# Interface mutations in a nanobody designed against CsgH

The target is the curli-like amyloid fiber formation chaperone CsgH from Noviherbaspirillum.

Target sequence: MTMTPDADLQVWLDTHANQGQMRIIPYVKSMKDVLLEFRMQVVQQGRGGSSRVSQQGQVHVPAAQAMPLAQVKVGMTDRESCSVELSLRKDGVDAGVYRFDCQEPGRTH

Starting nanobody, numbered sequentially rather than by an antibody scheme: QVQLQESGGGLVQPGGSLRLSCAASGRISSSSNASWFRQAPGKEREFVAVALPGGDQTFYADSVQGRFTVSRDDAKNTVYLQMNSLKPEDTAVYYCAIPIRRRYPAAKIYWGQGTQVTVSA

Backbone model:
């Protein structure tokens, strides 16, 4: 998922696996100082059903600095899929919905 | 004009500790993050640590995790960075970035002048 060409925001997801747990960290980088409001949902599907973890908040992002918004830890055992939806508002205005695959650790854009 | 003043930097040997302070002339917003960044010579400024909104969650760059601790005292308009087990790679000018409470809408982020930390024998 990418933002529109006109957006001042770069958004990506870093994930790190350790001993069956995954740390999920959305990052943003903005051309200008902004107040971001975010809502993050992690959805996992597996043999035993599904799970959903949500987190939301407000973060001031300094211009030109990569900034983590949140950190969510989830279990990786026996899952068949993992996705993250990140909804952003920039200075009170909708700034997009970003969707990521988190099944494998790494960085996704 | 609101100003930030970092202090507590200096020259220290590897394995040493320093405690940085960042004092703000205006009131610090408790609903926003308070953060530290650093810039080494020839490198871009990079994230070091943040105390997230709500005050009880902190997050660190992987390179400093377990060695640095960020804290804040909003009543004193001050943010701190305790740096332990310092390494030569930590050599940089350290900056705080603190949202200052203002009337809506100010997503205004103020930077200090920075404080130099040098880790060498």
């Amino acid at each position: 998922m990418t933002m529109t060409p006109d957006a001042d925001l770069q958004v990506w997801l870093d994930t790190h696996a350790n001993q069956g747990q995954m740390r999920i960290i959305p990052y943003v980088k903005s051309m200008k100082d902004v107040l971001l409001e975010f809502r993050m949902q992690v959805v996992q599907q597996g043999r035993g059903g599904s799970s959903r973890v949500s987190q939301q908040g407000q973060v001031h992002v300094p211009a030109a600095q990569a900034m983590p918004l949140a950190q969510v830890k989830v279990g990786m055992t026996d899952r068949e899929s993992c996705s993250v939806e990140l909804s952003l508002r920039k200075d009170g205005v909708d700034a997009g919905v970003y969707r990521f695959d988190c099944q494998e650790p790494g960085r996704t854009h | 004009q609101v100003q930030l003043q970092e202090s507590g930097g200096g020259l220290v040997q590897p394995g040493g500790s320093l405690r940085l302070s960042c004092a703000a002339s205006g009131r610090i917003s408790s609903s926003s993050n308070a953060s530290w960044f650093r810039q080494a010579p020839g490198k871009e400024r990079e994230f070091v640590a943040v105390a997230l909104p709500g005050g009880d969650q902190t997050f660190y760059a992987d390179s400093v995790q377990g060695r640095f601790t960020v804290s804040r005292d909003d009543a004193k308009n001050t943010v701190y960075l305790q740096m332990n087990s310092l390494k030569p790679e930590d050599t940089a000018v350290y900056y705080c970035a603190i949202p200052i409470r203002r009337r809506y809408p100010a997503a205004k982020i103020y930077w200090g002048q920075g404080t130099q930390v040098t880790v060498s024998a």

All structures and binding outcomes described here are computed predictions, not assay results.

## Contacts along the target's 58–71 segment

The first mutant combines N33L in CDR1 with F59M in CDR2. In the starting design, which serves as the parent, binder Asn33 rests against target Val59 and His60 and hydrogen-bonds to the His60 backbone, while binder Phe59 covers target Ile25, Pro68 and Gln71. In this mutant, predicted binding is about as strong as in the parent. Leu33 retains only target Val59, Met59 exchanges target Ile25 for Leu69 and Ala70, and binder Ile109 leaves target His60. Neither mutation is kept.

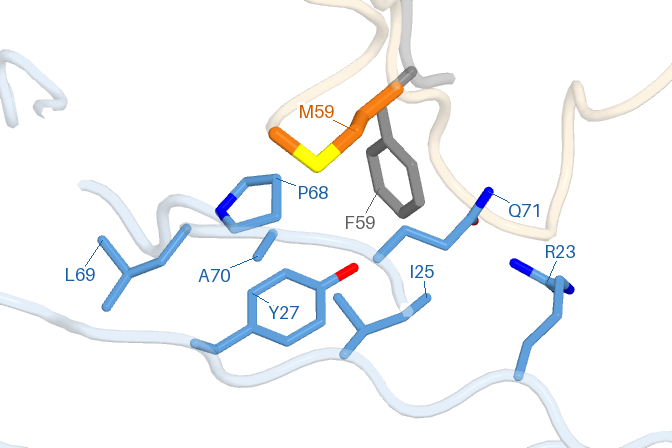
F59M near target Ile25, Pro68, Leu69, Ala70 and Gln71, with the old side chain in gray, the new one in orange and target residues in blue. The close-ups each come from a single predicted structure, whose polar contacts are dashed; some don't hold up in repeat predictions, and the text doesn't count them.

N33L alone replaces the same hydrogen-bonding asparagine. The mutation is predicted to weaken binding and is dropped. Leu33 only grazes target Gln58, probably because a hydrocarbon side chain cannot replace the amide's bond to the target backbone. By comparison, F59M appears to offset this cost in the double mutant.

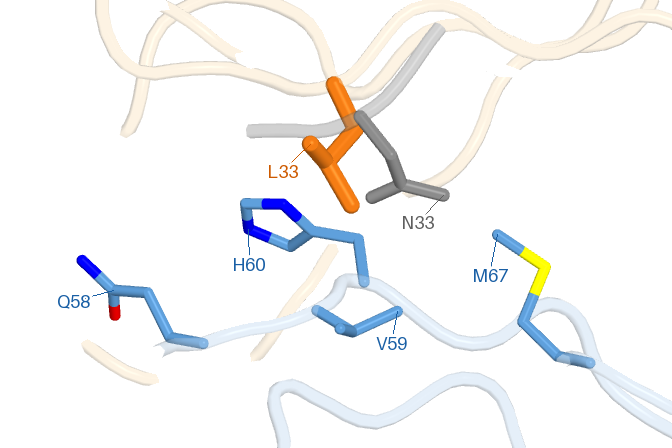
N33L beside target Gln58, Val59, His60 and Met67.

## CDR3 and neighboring loop positions

A107S adds a hydroxyl to a CDR3 alanine that lies against target Val34 and Leu35. With this mutation, the binder is expected to hold the target more strongly. Ser107 keeps only Val34, and binder Asn33 gains a further hydrogen bond to target His60, while binder Phe59 and Ile109 lose target Ile25 and His60, respectively. The benefit may therefore be indirect, arising from a small adjustment of the loops. This mutant becomes the parent.

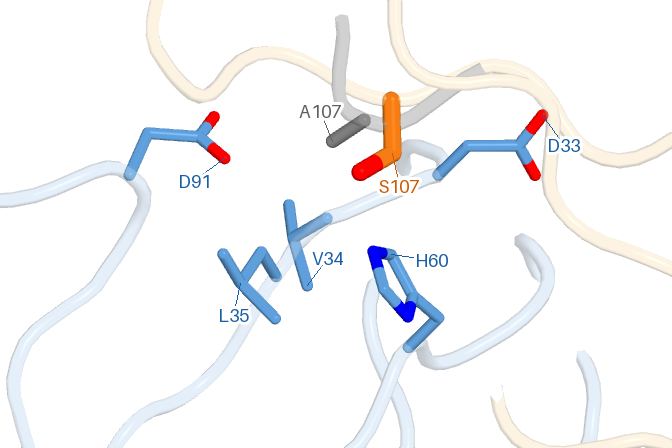
A107S with target Asp33, Val34, Leu35 and His60.

The next mutant pairs N33L with V50I. Binder Asn33 bonds to target His60, and Val50 in CDR2 contacts target Met67. When both mutations are introduced, predicted affinity falls. Leu33 finds no stable partner, and Ile50 only skims target Val59 and Met67. Binder Arg45 and Trp111 no longer lie against target Gln65, although Arg45 gains a backbone hydrogen bond to it. Losing the asparagine is a plausible cause, but the effect of V50I is not isolated. The parent is retained.

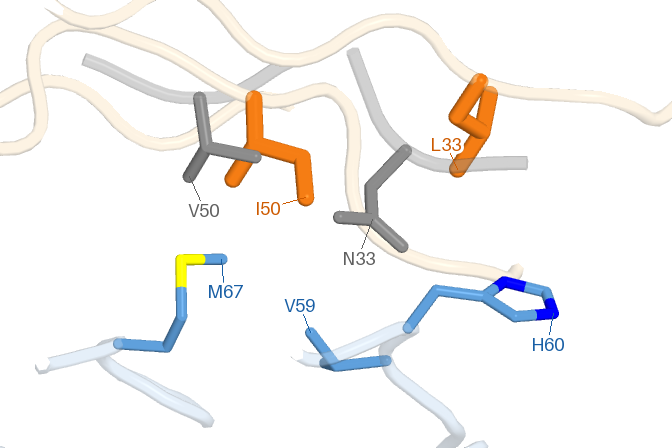
N33L and V50I near target Val59, His60 and Met67.

K108Y replaces a CDR3 lysine that is in marginal contact with target Asp33. With K108Y, the modelled complex seems more loosely bound. Tyr108 makes no lasting contact, and binder Asn33 loses its additional hydrogen bond to target His60. The lysine's charge may offer a loose attraction to the aspartate that tyrosine cannot supply. Lys108 stays.

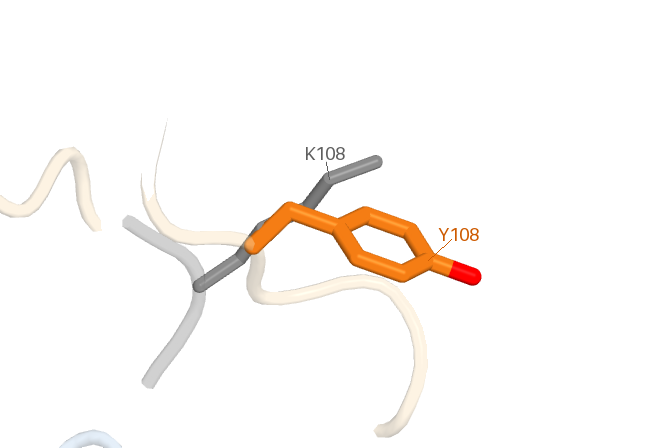
K108Y, with the old binder superimposed on the new pose and no target residue near enough to draw.

L52F enlarges a CDR2 leucine that only just reaches target Val59. In the L52F mutant, computed binding is about as strong as in the parent. Phe52 now sits against that valine, and binder Phe59 regains target Ile25 but gives up Ala70. The additional bond from binder Asn33 to target His60 also disappears, so gains and losses may cancel. The parent is unchanged.

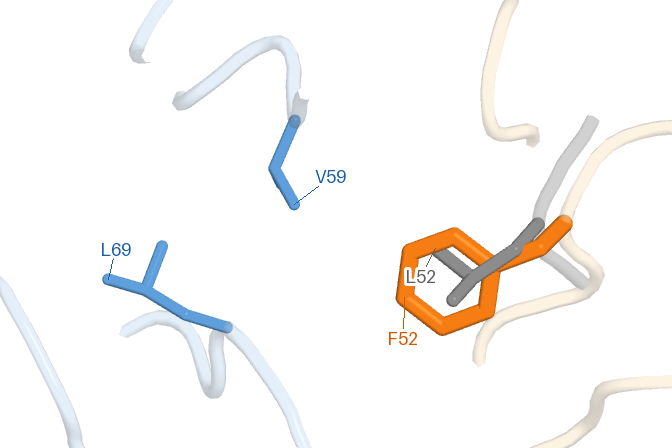
L52F beside target Val59 and Leu69.

S31R places a long, charged side chain in CDR1, where serine brushes target Gln58 and His60. The mutation leaves predicted binding essentially unchanged. Arg31 makes the same faint contacts, suggesting that its added length finds no partner at this edge of the interface. It is not carried forward.

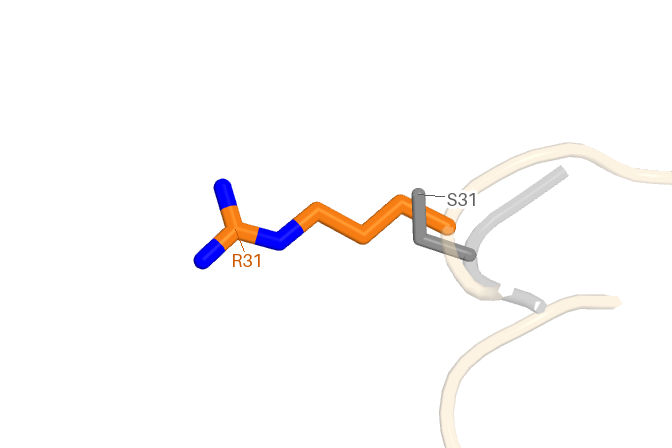
S31R, with no target residue close enough to be shown.

Another mutant combines L52F with P99H. Binder Leu52 lightly touches target Val59, and Pro99 in CDR3 rests on target His60. If the binder carries both mutations, it is predicted to bind more strongly. Phe52 settles against target Val59, and His99 maintains the His60 contact. Binder Ser32 and the Ala106 backbone gain hydrogen bonds to that histidine as Asn33 loses its additional one, and binder Phe59 again trades target Ala70 for Ile25. Because L52F alone is neutral, the gain probably comes from P99H, by itself or in concert with Phe52, perhaps through a better arrangement of the loops around target His60. Both mutations enter the parent.

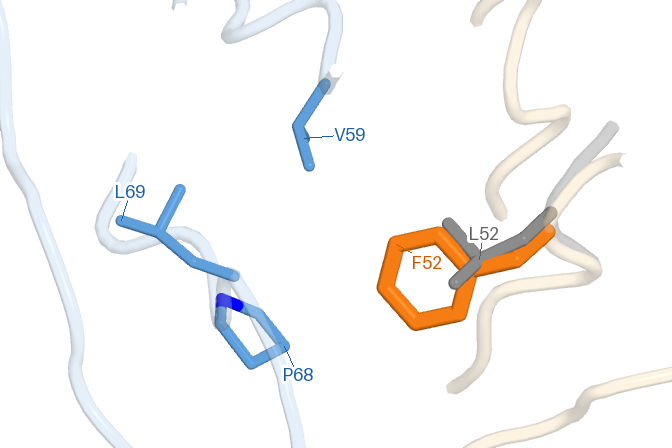
L52F with target Val59, Pro68 and Leu69.

## The CDR2 and CDR3 flanks

F59V shortens the binder side chain that covers target Ile25, Pro68 and Gln71. When valine is placed here, predicted affinity rises. It preserves those contacts, while binder Gln57 gains a hydrogen bond to target Gln55 and binder Asp62 comes against target His16. A compact nonpolar residue seems to satisfy the patch while letting its neighbors approach the target. F59V is carried forward.

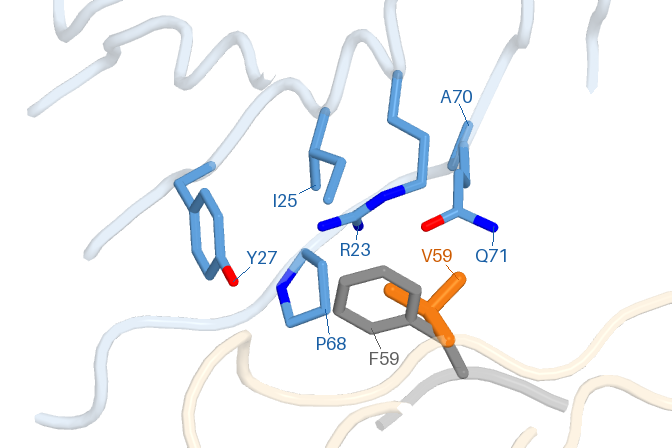
F59V among target Ile25, Tyr27, Pro68 and Gln71.

I109L moves the branch point of a CDR3 side chain. Binder Ile109 contacts target Asp33, His60 and Pro62, and its backbone hydrogen-bonds to Asp33. With I109L, the complex seems more loosely bound in the prediction. Leu109 keeps only Pro62. Binder Ser32 and Asn33 also lose their hydrogen bonds to target His60, and Asn33 leaves target Val59. The two side chains are similarly hydrophobic, so shape is the likely difference: isoleucine may help hold the histidine where CDR1 can reach it. Ile109 is retained.

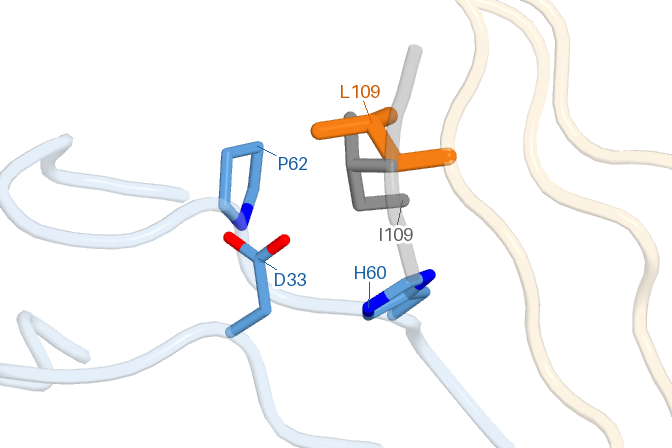
I109L next to target Asp33, His60 and Pro62.

F52D and S107N are introduced together. In the current parent, binder Phe52 lies against target Val59 and Leu69, and binder Ser107 against target Val34. In the double mutant, predicted binding is far weaker than in the parent. Neither new residue holds a steady contact, and the binder shifts on the target. Binder Gln57 loses its bond to target Gln55, and binder Val59 and Ile109 leave target Ile25 and His60, respectively. A carboxylate is probably ill suited to the nonpolar patch under position 52, but either mutation could contribute. Both are discarded.

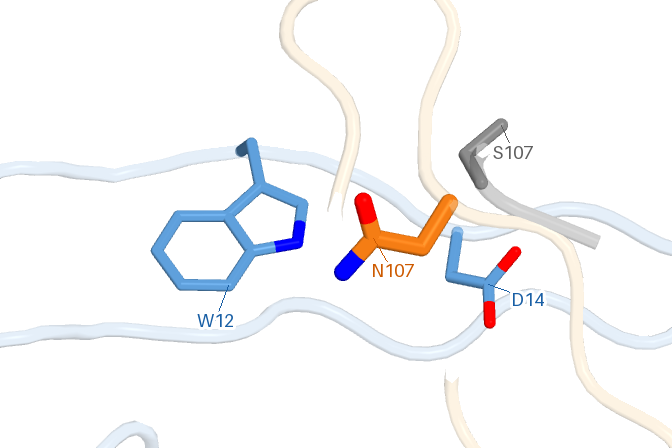
S107N near target Trp12 and Asp14, with the old binder superimposed on the new pose.

## The CDR1 edge

S31H puts an imidazole ring where the binder's serine makes only glancing contact with target Gln58. The mutation weakens computed binding. His31 merely skims target Gln58 and His60, while binder Ser32 loses its hydrogen bond to His60 and binder Asn33 leaves target Val59. Since arginine is tolerated here in an earlier parent, size alone is an unlikely explanation; a rigid ring near the backbone may disturb the adjacent residues. Ser31 stays.

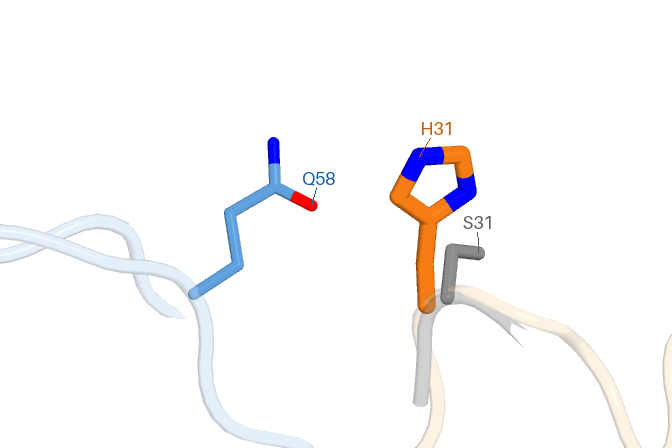
S31H beside target Gln58.

S32R replaces the binder serine that hydrogen-bonds to target His60. With arginine at this position, the binder is expected to bind about as strongly. Arg32 keeps a hydrogen bond to the histidine and lies along both it and target Leu35. The binder's Ser107 backbone also bonds to target His60, and binder Ile109 reaches target Val61. However, binder Asn33, Phe52 and Ser107 lose target Val59, Leu69 and Val34, respectively. Contacts seem to be redistributed without net benefit, and the parent is retained.

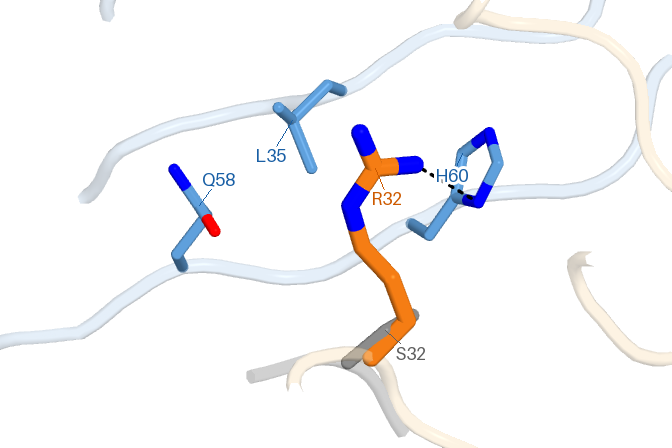
S32R with target Leu35, Gln58 and His60.

## The CDR2 face and the base of CDR1

F52T substitutes a small polar residue for the binder ring that spans target Val59 and Leu69. When this mutation is introduced, predicted affinity falls sharply. Thr52 has no persistent contact, and the bond from binder Ser32 to target His60 disappears. Given the similar performance of leucine and phenylalanine earlier, the position appears to need nonpolar bulk more than aromaticity itself. Phe52 is kept.

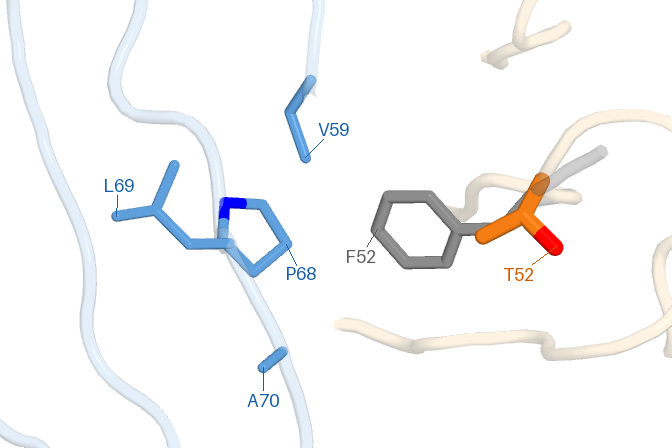
F52T near target Val59, Pro68, Leu69 and Ala70.

The next mutant carries N33T and Q57Y. Binder Asn33 contacts target Val59 and His60 and bonds to the His60 backbone, while binder Gln57 hydrogen-bonds to target Gln55 and the Gln71 backbone. With this pair, the modelled complex seems more loosely bound. Thr33 has no stable contact, and Tyr57 only brushes Gln55. Binder His99 picks up a bond to the target His60 backbone and contacts with target Pro62 and Met67, but binder Ser32 loses its hydrogen bond, and Phe52 and Ser107 leave target Leu69 and Val34. The missing amide bonds probably matter, although the two mutations cannot be weighed separately. Neither is adopted.

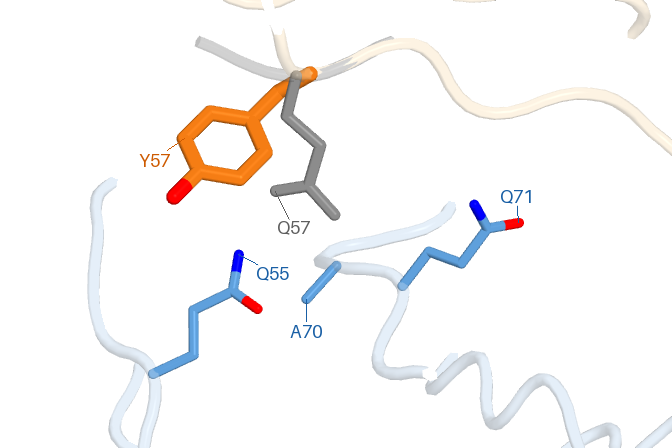
Q57Y beside target Gln55, Ala70 and Gln71.

V59Y places a phenol ring where binder Val59 meets target Ile25, Pro68 and Gln71. In the V59Y mutant, computed binding is much weaker than in the parent. Tyr59 keeps these contacts and adds a hydrogen bond to target Tyr27, yet binder Gln57 loses its bond to target Gln55 and binder Ser107 leaves target Val34. The Gln55 bond is also absent with phenylalanine here, suggesting that a large ring holds this part of CDR2 away from the target. The valine stays.

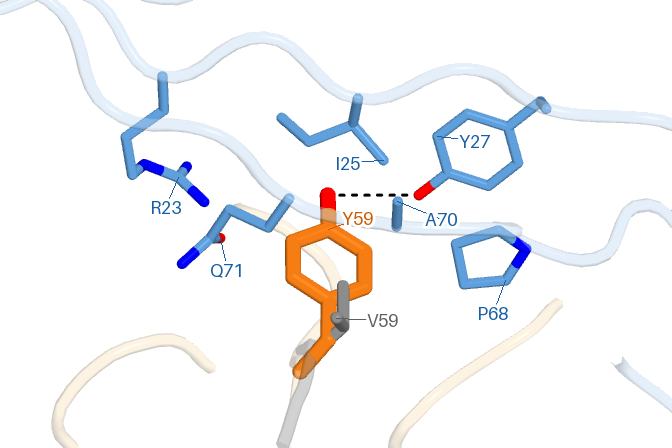
V59Y among target Ile25, Tyr27, Pro68 and Gln71.

S35W greatly enlarges a CDR1 serine that makes slight contact with target Met67. The mutation is predicted to weaken binding. Trp35 presses against target Val59, Met67 and Pro68, and the pose shifts. Binder Phe37 and Phe52 gain target Met67 and Ala70, but binder Ser32 and Asn33 lose their hydrogen bonds to target His60. Asn33 also leaves target Val59 and bonds instead to the target Gln58 backbone. The indole seems to make its contacts by displacing the binder, and it is not retained.

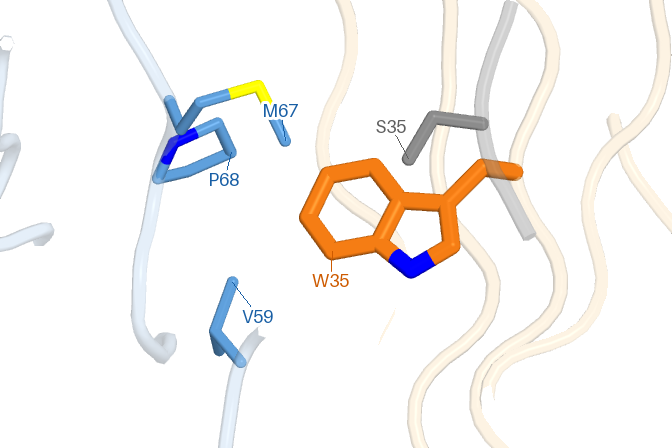
S35W with target Val59, Met67 and Pro68.

S35E introduces a negative charge at the same serine, at the edge of target Met67. If the binder carries this mutation, it is expected to bind far less strongly. Glu35 lies against the methionine, and the pose again shifts, bringing binder Phe37 and Phe52 onto target Met67 and Ala70. Binder Ser32 and Asn33 both lose their hold on target His60. Burying a carboxylate beside a nonpolar residue probably adds to the cost of crowding. Ser35 remains.

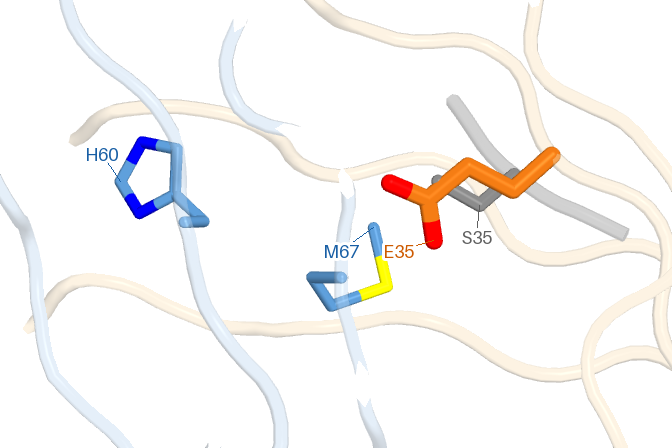
S35E near target His60 and Met67.

V59T swaps a methyl group for a hydroxyl on the binder valine facing target Ile25, Pro68 and Gln71. When threonine is placed here, predicted affinity falls steeply. Thr59 keeps Ile25 and Pro68 but loses Gln71. Binder Ser32 no longer bonds to target His60, while binder Gln65 gains a hydrogen bond to target Arg23. These modest changes do not fully explain so large an effect; one possibility is that the hydroxyl sheds water without finding a partner. The mutation is dropped.

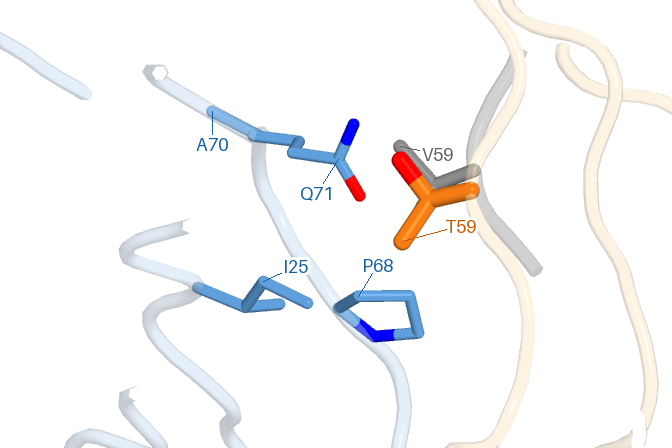
V59T beside target Ile25, Pro68, Ala70 and Gln71.

## The complete interface

The best design carries L52F, F59V, P99H and A107S. It is predicted to bind far more strongly than the starting nanobody, and its interface is modelled with confidence.

Final sequence: QVQLQESGGGLVQPGGSLRLSCAASGRISSSSNASWFRQAPGKEREFVAVAFPGGDQTVYADSVQGRFTVSRDDAKNTVYLQMNSLKPEDTAVYYCAIHIRRRYPASKIYWGQGTQVTVSA

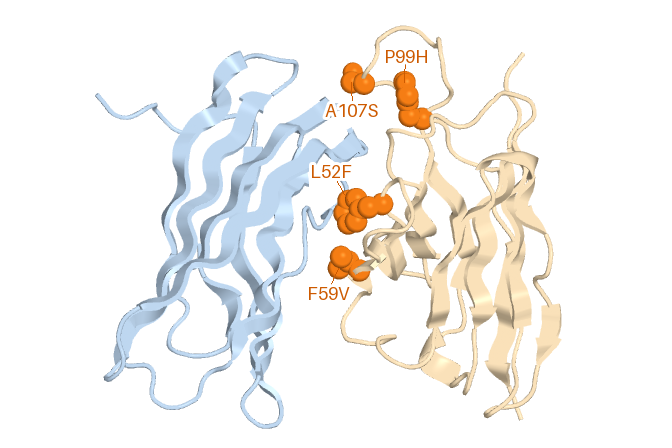
The whole final complex, with the target in pale blue, the binder in pale orange and the side chains that differ from the start as orange spheres.

The predictions favor a binder that surrounds target His60. Binder Ser32, Asn33 and the Ala106 backbone supply hydrogen bonds, while His99 and Ile109 fit against it. In the binder, asparagine is preferred at 33, isoleucine over leucine at 109, serine over alanine at 107 and lysine over tyrosine at 108. Histidine is favored at 99, at least alongside Phe52, and positions 31 and 32 accept arginine without benefit.

In CDR2, the predictions favor a large hydrophobic residue at 52, facing target Val59 and Leu69, and a compact nonpolar one at 59, facing target Ile25 and Pro68, with binder Gln57 free to form its hydrogen bonds. Binder Phe37, Arg45, Phe47, Val50 and Trp111 cover the target surface formed by Pro62, Gln65, Met67 and Pro68, and binder Asp62 forms a salt bridge with target Arg23, although none of these is tested individually.

The predictions disfavor small polar residues at binder position 52, tyrosine or threonine at 59, bulk or negative charge at 35, and histidine at 31. More generally, they argue against adding local contacts at the cost of shifting the pose or breaking the CDR1 hydrogen bonds to target His60.